Side-chain replacements in a nanobody directed at an Acinetobacter hydrolase

The target is ADP-ribosyl-(dinitrogen reductase) hydrolase from Acinetobacter, or possibly one domain of it, with the sequence: MTCDEPDLEFHFSTQILQKLDEKHGVTIEEVYEAFDNSDGRTLIDTREKHKSNPPTEWFISQTRKGRSLKICYVFDPDTNTIFVKTAYEPNQEEVRIFNKYA

The starting binder is a nanobody (VHH) of 122 residues: QVQLQESGGGLVQPGGSLRLSCAASGFTFKYYGMYWVRQAPEKGLEWVSSIMAIRNRTYYKDSVKGRFTVSRDNAKNTLYLQMNSLKPEDAAQYYCARLAEVSDSGELHLYRGQGTQVTVSS

Folding the sequences together gives this model.
Amino acid sequence: MTCDEPDLEFHFSTQILQKLDEKHGVTIEEVYEAFDNSDGRTLIDTREKHKSNPPTEWFISQTRKGRSLKICYVFDPDTNTIFVKTAYEPNQEEVRIFNKYA
Amino acid sequence: QVQLQESGGGLVQPGGSLRLSCAASGFTFKYYGMYWVRQAPEKGLEWVSSIMAIRNRTYYKDSVKGRFTVSRDNAKNTLYLQMNSLKPEDAAQYYCARLAEVSDSGELHLYRGQGTQVTVSS
Repeated sequence: MTCDEPDLEFHFSTQILQKLDEKHGVTIEEVYEAFDNSDGRTLIDTREKHKSNPPTEWFISQTRKGRSLKICYVFDPDTNTIFVKTAYEPNQEEVRIFNKYA
Repeated sequence: QVQLQESGGGLVQPGGSLRLSCAASGFTFKYYGMYWVRQAPEKGLEWVSSIMAIRNRTYYKDSVKGRFTVSRDNAKNTLYLQMNSLKPEDAAQYYCARLAEVSDSGELHLYRGQGTQVTVSS
């Protein structure tokens, strides 16, 4: 009997894959590692004030080699899919905000 | 207007159990990750547990793992915290919270309720 609980899916658009590689030097494997290492705390991206539904969320986590990454994503619960919007090394202010408020 | 209302607190003996509930309104509940945080007297807020909008992704502070279970019912717009094997150090005001927004000026916009008191006494 097949399991009818949908697996969690990750989606990276072509534009996002190119940006992660060329601009930020971040691999999709590092993004997966950051999600796996996360404790589930996130903040809403204020640049999305026009209220996307679902909202854009972000968090800071580490890859297996200890690289800090800020990950921005949207989750669609109807399709059980994470749409990755960007990933990059956070600056000190972003780390401070995340640690204080998340 | 985002509104969160916690309930289910009370007085229990060490080793006892409580189930907290949080009724949510004013936003599309299923789109948001939710949190349980707690505050003991003269202490800051302490994160306890998270449940993402992704239903199978739950997270716990180490000291509560195996004793506390967070869950949600999106049809009822309700967040739950099942607390088992309660210890005196778990006594606190418990709040449910929705994901925080941080404004461009660095101000936090945290949505939480007024809380529910959990007291553990021998």

The site on the target combines strands, loops and helix. The strands supply Leu43, Ile44, Trp58, Tyr73, Phe75 and Ile82, alongside polar Asp45, Glu57 and Asn80. The loops contribute Leu8, Thr46, Arg47, Asp78 and several prolines, while Ile97 and Tyr101 are helical. Residues are numbered sequentially along each chain, without an antibody numbering scheme.

All structures and outcomes described here come from a structural model and remain plausible predictions, untested by experiment. Each mutant is made from, and compared with, the current lead, the best binder up to that point. The first lead is the starting design, which has no reliable placement on the target.

1. Tyr31Gly in CDR1, together with Arg57Ala in CDR2, is predicted to weaken binding. The pair removes an aromatic ring and a long, positively charged side chain, which may leave less surface to offer the target. Neither design can be placed reliably, so the loss cannot be traced to a contact or to either replacement.

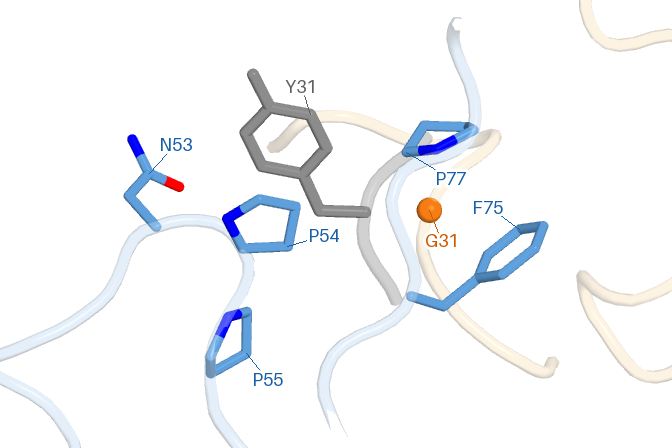
Tyr31Gly is shown with the old side chain in gray, the new residue in orange, and target Asn53, Pro54, Pro55, Phe75 and Pro77 in blue. The close-ups each come from a single predicted structure, whose polar contacts are dashed; the text follows the consensus of the predictions, so the two can differ.

2. With Ser103Gly alone, in CDR3, the nanobody is predicted to bind more weakly. Glycine lacks the hydroxyl group of serine and allows the backbone more freedom, which can make a loop costlier to order. The binding geometry is still uncertain, however, and offers no explanation.

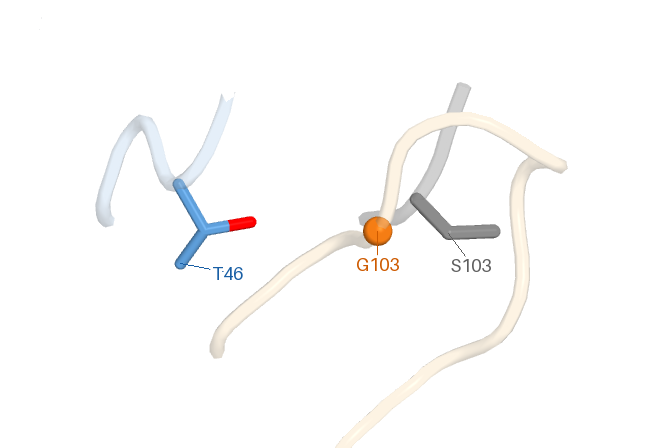
Ser103Gly is shown beside target Thr46.

3. Val102Phe, also in CDR3, is expected to weaken binding. A compact, branched side chain gives way to a large aromatic one. Both are hydrophobic, so size or shape is the likelier cause, although there is no dependable complex in which to check this.

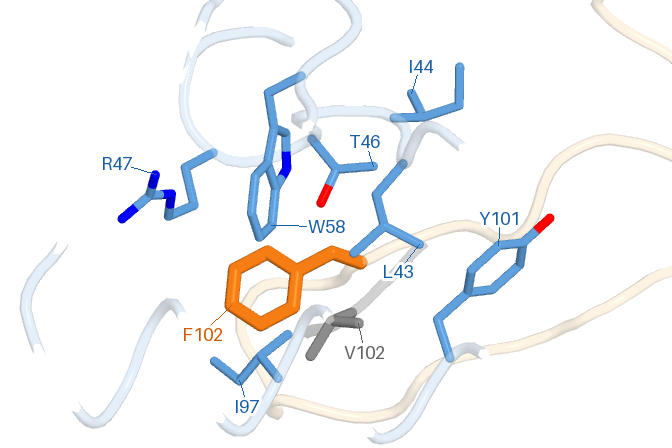
Val102Phe appears among target residues including Leu43, Ile44, Trp58 and Ile97.

4. The mutant carrying Lys30Leu in CDR1 and Ile54Leu in CDR2 is predicted to bind more weakly. The first replacement removes a positive charge, and the second moves a side-chain branch away from the backbone. Their effects cannot be separated, and the orientation on the target is again unresolved. The starting design remains the current lead.

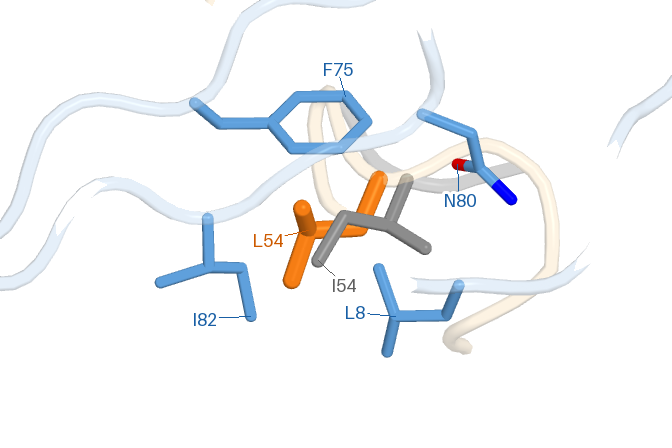
Ile54Leu is drawn with target Leu8, Phe75, Asn80 and Ile82.

5. Combining Ser103Gly with Leu110Glu in CDR3 is predicted to strengthen binding. The nanobody now takes up a defined position, in which its Gly103 just grazes target Thr46 and its Glu110 has no consistent partner. Since Ser103Gly alone is unfavorable, the gain probably comes from the glutamate or from the combination, though these sparse contacts do not explain it. Both replacements are carried forward.

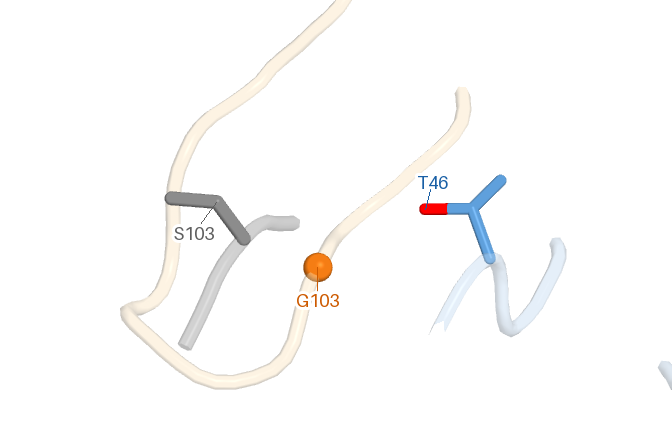
Ser103Gly is viewed next to target Thr46.

6. The modelled interface improves with Arg55Gln in CDR2. The arginine makes only glancing contact with target Pro6, whereas the glutamine rests against target Leu8. A shorter, uncharged side chain may settle more easily beside this nonpolar part of the target's N-terminal loop. This mutant becomes the current lead.

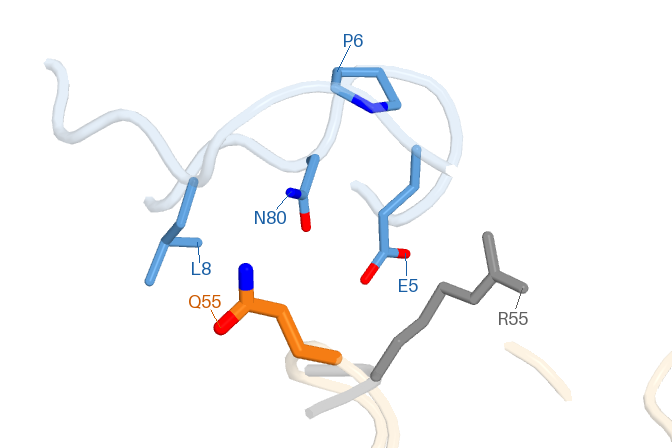
Arg55Gln is shown with target Glu5, Pro6, Leu8 and Asn80.

7. Thr28Tyr and Tyr31Ser, both in CDR1, are together predicted to weaken binding. Binder position 28 trades a marginal contact with target Asn53 for a hydrogen bond to target Asp78. At position 31, the tyrosine lies against target Asn53, Pro54, Pro55 and Pro77, while serine only skims those prolines and Glu57. Aromatic rings stack well on proline, so the lost packing plausibly outweighs the new hydrogen bond.

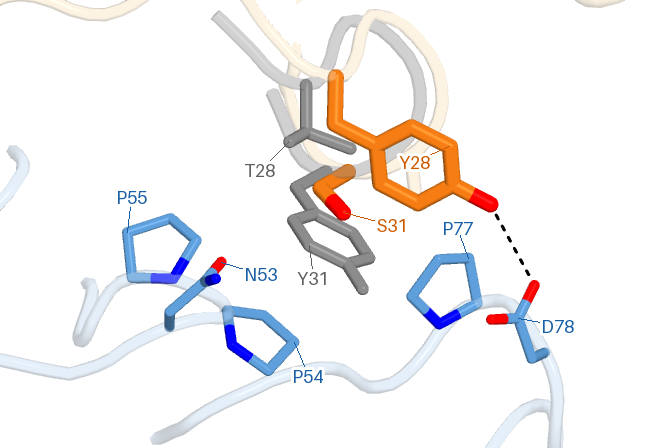
Tyr31Ser and Thr28Tyr appear with target Asn53, Pro54, Pro55, Pro77 and Asp78.

8. Asp104Ala with Leu108Tyr, in CDR3, leaves predicted binding essentially unchanged. Alanine keeps the contact with target Arg47 and removes a negative charge lying close to target Asp45. Tyrosine, like the leucine before it, meets target Tyr101. Relief of repulsion may be offset by lost attraction to the arginine, or the two replacements may cancel. Neither is kept.

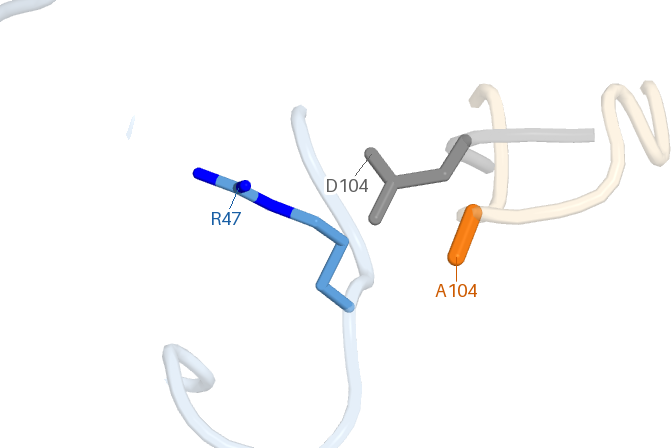
Asp104Ala is drawn beside target Arg47.

9. When Arg57Met in CDR2 accompanies Leu108Phe in CDR3, the modelled interface deteriorates. Methionine gives up the arginine's faint contact with target Leu8, and phenylalanine preserves the packing against target Tyr101. These small differences do not account for the result, which could stem from either replacement.

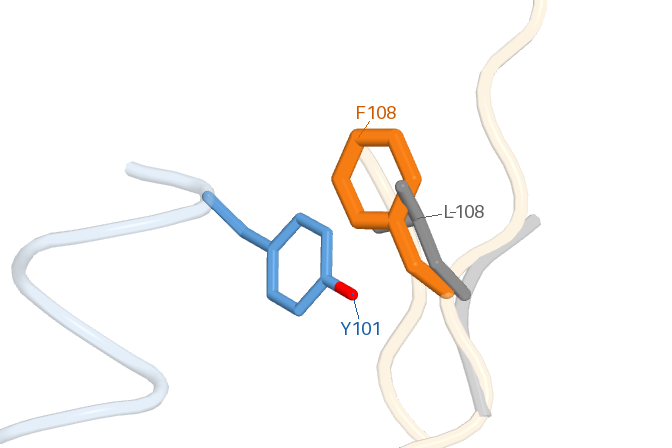
Leu108Phe is shown with target Tyr101.

10. The CDR3 pair Glu101His and Asp104Tyr is predicted to weaken binding severely. In the current lead, binder Glu101 lies against target Ile44 and Thr46, and binder Asp104 against target Arg47. The mutant can no longer be positioned with confidence. Exchanging both acidic side chains for rings may upset the fit or charge balance of the loop, despite removing the like-charge approach to target Asp45.

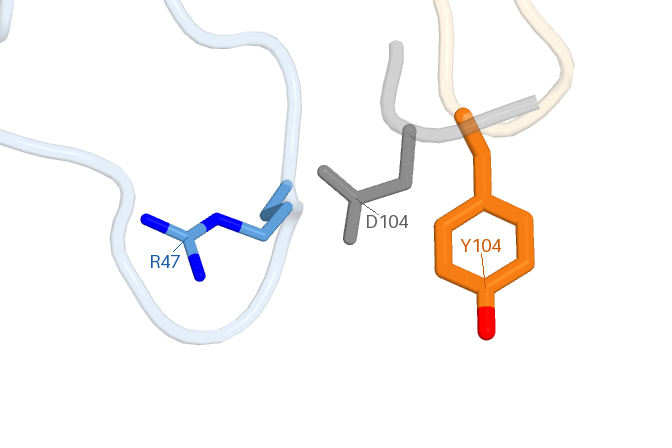
Asp104Tyr is shown near target Arg47, with the mutant laid onto the earlier design's pose.

11. With Gln55Arg in CDR2 and Ala100Gly in CDR3, the nanobody is predicted to bind far more weakly. The restored arginine leaves target Leu8 for Pro6 and forms a salt bridge with target Glu5. Binder Gly100 keeps the main-chain hydrogen bond to target Ile44, and binder Leu99 gains a contact with target Thr42. The contacts alone would not suggest a loss. Mutant 6, however, already favors glutamine over arginine, and glycine may add a penalty by loosening CDR3.

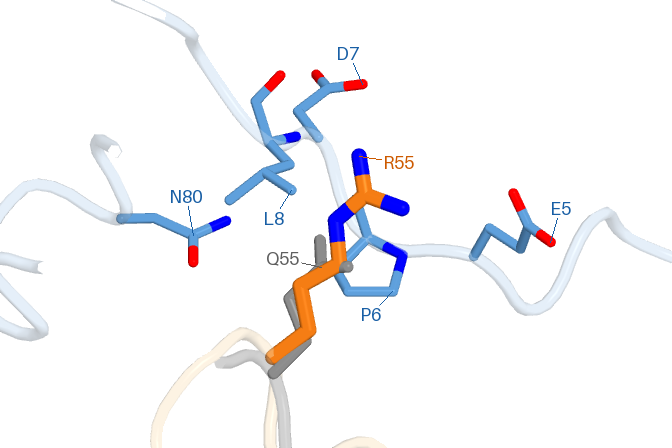
Gln55Arg appears with target Glu5, Pro6, Asp7, Leu8 and Asn80.

12. The modelled interface deteriorates sharply under Ala100Gly and Val102Leu. Binder Gly100 again holds its hydrogen bond to target Ile44. Binder Leu102 stays bonded to target Thr46, keeps Ile97 and reaches Tyr101, but loses the valine's contact with target Leu43 and its backbone pairing with Ile44. Binder Asp104 also parts from target Arg47. The longer side chain may displace the loop from the target strand, although the glycine could share responsibility.

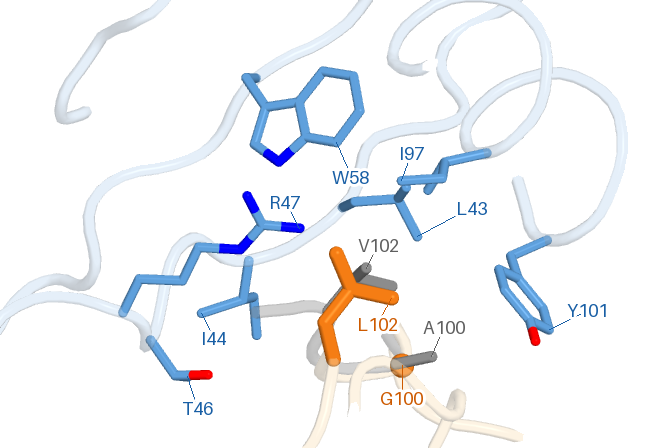
Val102Leu and Ala100Gly are drawn with target residues including Leu43, Ile44, Thr46, Ile97 and Tyr101.

13. Introducing Arg98Tyr and Gly106Tyr into CDR3 is predicted to weaken binding. The tyrosines press against target Ile44 and Ile97, respectively, where the original residues scarcely reach. The nanobody also shifts, bringing its Trp47, Ser50 and Tyr59 onto target Arg41, Gly40 and Ser38. Meanwhile binder Leu99, Ala100 and Glu101 lose their hold on target Ile44, including the backbone hydrogen bond from Ala100. The added bulk appears to gain new contacts at the expense of better ones, and mutant 6 remains the current lead.

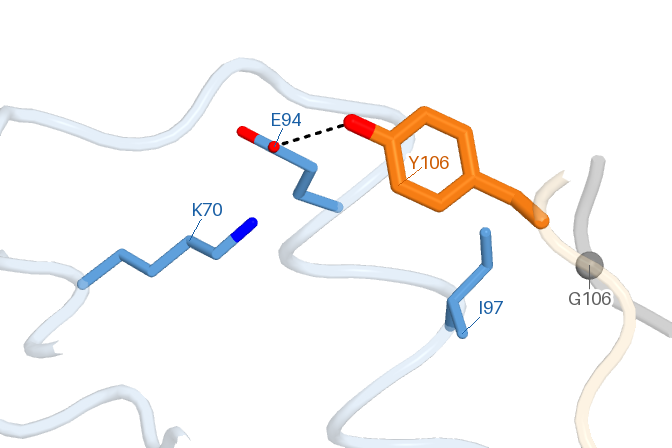
Gly106Tyr is shown with target Lys70, Glu94 and Ile97.

14. The single CDR3 mutant Leu108Val is predicted to bind far more tightly. Valine meets target Tyr101 just as leucine does, and the differences arise elsewhere: binder Glu110 now also lies against that tyrosine, binder Val102 reaches target Trp58, and binder Gln55 meets target Asn80. The shorter side chain probably lets the nanobody seat more closely across the site. Val108 is carried forward in the new lead.

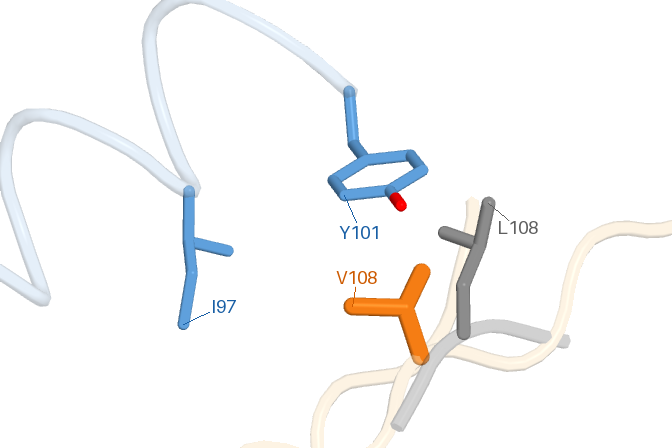
Leu108Val is drawn beside target Ile97 and Tyr101.

15. Leu99Ile in CDR3 makes no appreciable difference to predicted binding. Isoleucine maintains the contact with target Ile44 and adds one with target Glu57, while binder Tyr31 loses touch with target Asn53. The gain and loss may balance, and either isomer seems adequate to cover the target's isoleucine. The current lead keeps Leu99.

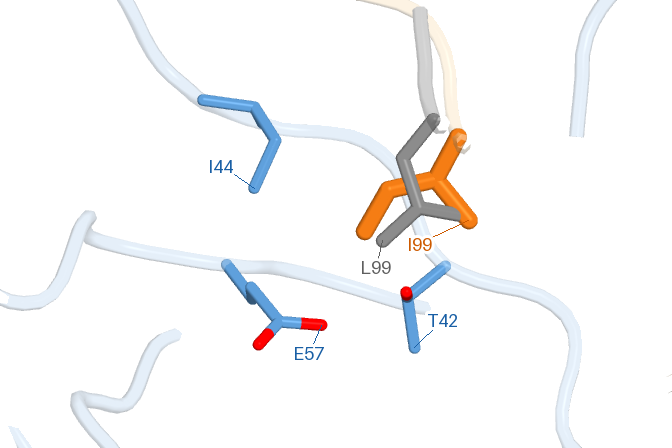
Leu99Ile appears with target Thr42, Ile44 and Glu57.

16. Gln55Gly in CDR2 combined with Val102Leu in CDR3 is expected to weaken binding greatly. Where the glutamine rests on target Asn80, glycine only brushes that residue and target Phe75. Binder Leu102 retains the backbone hydrogen bonds to target Ile44 and Thr46 and the contact with Trp58, but loses target Leu43 and Ile97. Packing thins in both binder loops, so either replacement could contribute.

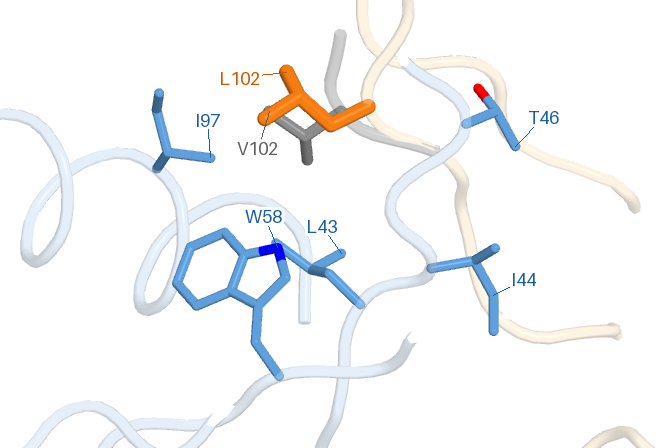
Val102Leu is shown among target Leu43, Ile44, Thr46, Trp58 and Ile97.

17. With Val102Leu on its own, the modelled interface deteriorates markedly. The backbone hydrogen bonds to target Ile44 and Thr46 survive, but the side-chain contacts with target Leu43, Trp58 and Ile97 all disappear, and binder Gln55 separates from target Asn80. This replacement is thus sufficient for a large loss. Together with the phenylalanine in mutant 3, it suggests a hydrophobic recess that fits valine and accommodates larger side chains poorly.

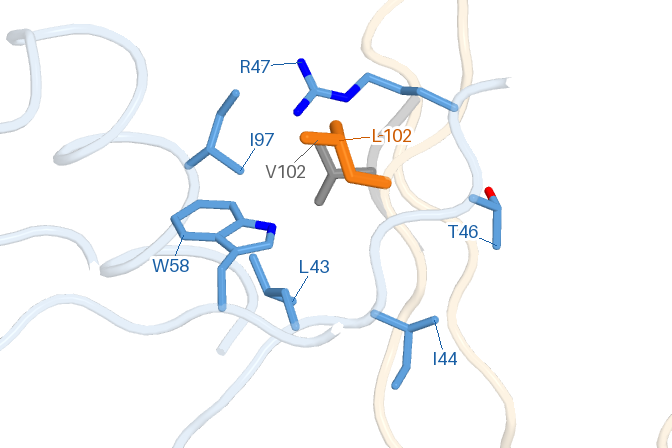
Val102Leu is viewed with target Leu43, Ile44, Thr46, Arg47, Trp58 and Ile97.

18. A nanobody bearing Ile54Met in CDR2 and Val108Leu in CDR3 is predicted to bind much more weakly. The isoleucine nestles among target Leu8, Tyr73, Phe75 and Ile82, whereas methionine engages only the last two, perhaps because an unbranched chain fills this patch less well. Binder Leu108 still meets target Tyr101, but binder Glu110 no longer does. Undoing the replacement of mutant 14 could explain the loss by itself, so the cost of methionine is uncertain.

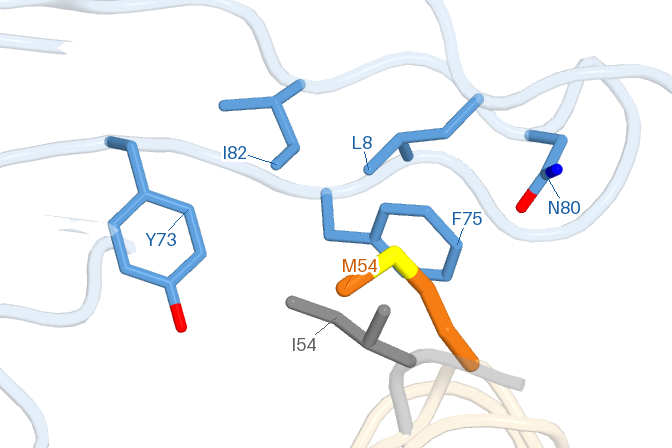
Ile54Met is drawn with target Leu8, Tyr73, Phe75, Asn80 and Ile82.

19. Pairing Gln55Gly with Val108Leu is predicted to weaken binding by a wide margin. Binder position 55 loses target Asn80 and has only a slight contact with target Glu5. Leucine keeps its contact with target Tyr101, but binder Glu110 loses that partner and binder Val102 loses target Trp58. These are the contacts that arrive with valine in mutant 14, which supports the inference that leucine holds CDR3 away from its best position. The glycine's share is not isolated.

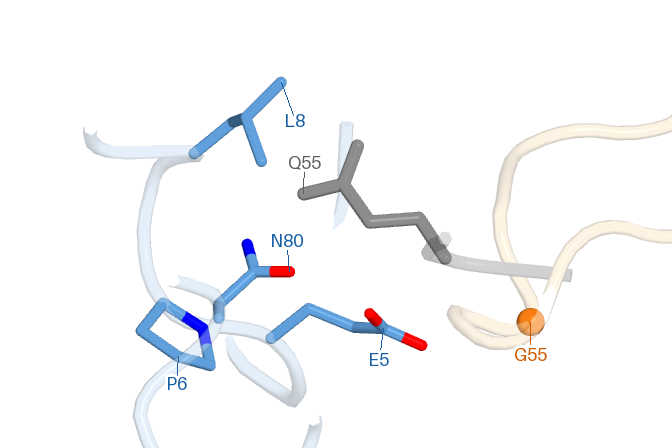
Gln55Gly appears with target Glu5, Pro6, Leu8 and Asn80.

The best design overall is mutant 14, which differs from the start by Arg55Gln, Ser103Gly, Leu108Val and Leu110Glu. Its interface is modelled with confidence, and it is predicted to bind far more tightly than the starting design.

Its sequence is: QVQLQESGGGLVQPGGSLRLSCAASGFTFKYYGMYWVRQAPEKGLEWVSSIMAIQNRTYYKDSVKGRFTVSRDNAKNTLYLQMNSLKPEDAAQYYCARLAEVGDSGEVHEYRGQGTQVTVSS

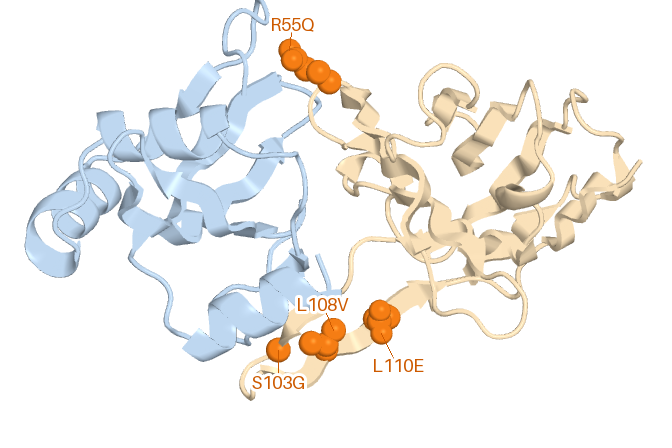
The whole final complex is shown with the target in pale blue, the binder in pale orange, and the side chains that differ from the start as orange spheres.

The predictions favor a binder whose CDR3 runs closely along the target strand containing Ile44. Binder Ala100 and Val102 pair their backbones with that residue, and Val102 also bonds to target Thr46. Binder Glu101 and an aliphatic residue at 99, either leucine or isoleucine, cover target Ile44. The clearest preferences are for valine at binder position 102, against target Leu43, Trp58 and Ile97, and at 108, against target Tyr101. Glutamate at binder position 110 shares that tyrosine. Binder Asp104 lies against target Arg47 and bonds to the backbone of target Glu48, although alanine appears tolerable there in one earlier double mutant.

In the other loops, the favored design places aromatic Tyr31 on the target's prolines, Lys30 in a salt bridge with target Asp78, and branched, hydrophobic Ile54 in the patch around target Phe75. These positions are varied only in double mutants, so their requirements are less certain. At binder position 55, near target Asn80, neutral glutamine is preferred to arginine.

The predictions argue against enlarging either valine, reducing well-packed side chains to glycine or serine, and adding aromatic bulk that draws CDR3 off the target strand. On this surface they favor close fit and intact backbone pairing over an extra hydrogen bond or salt bridge at the margin.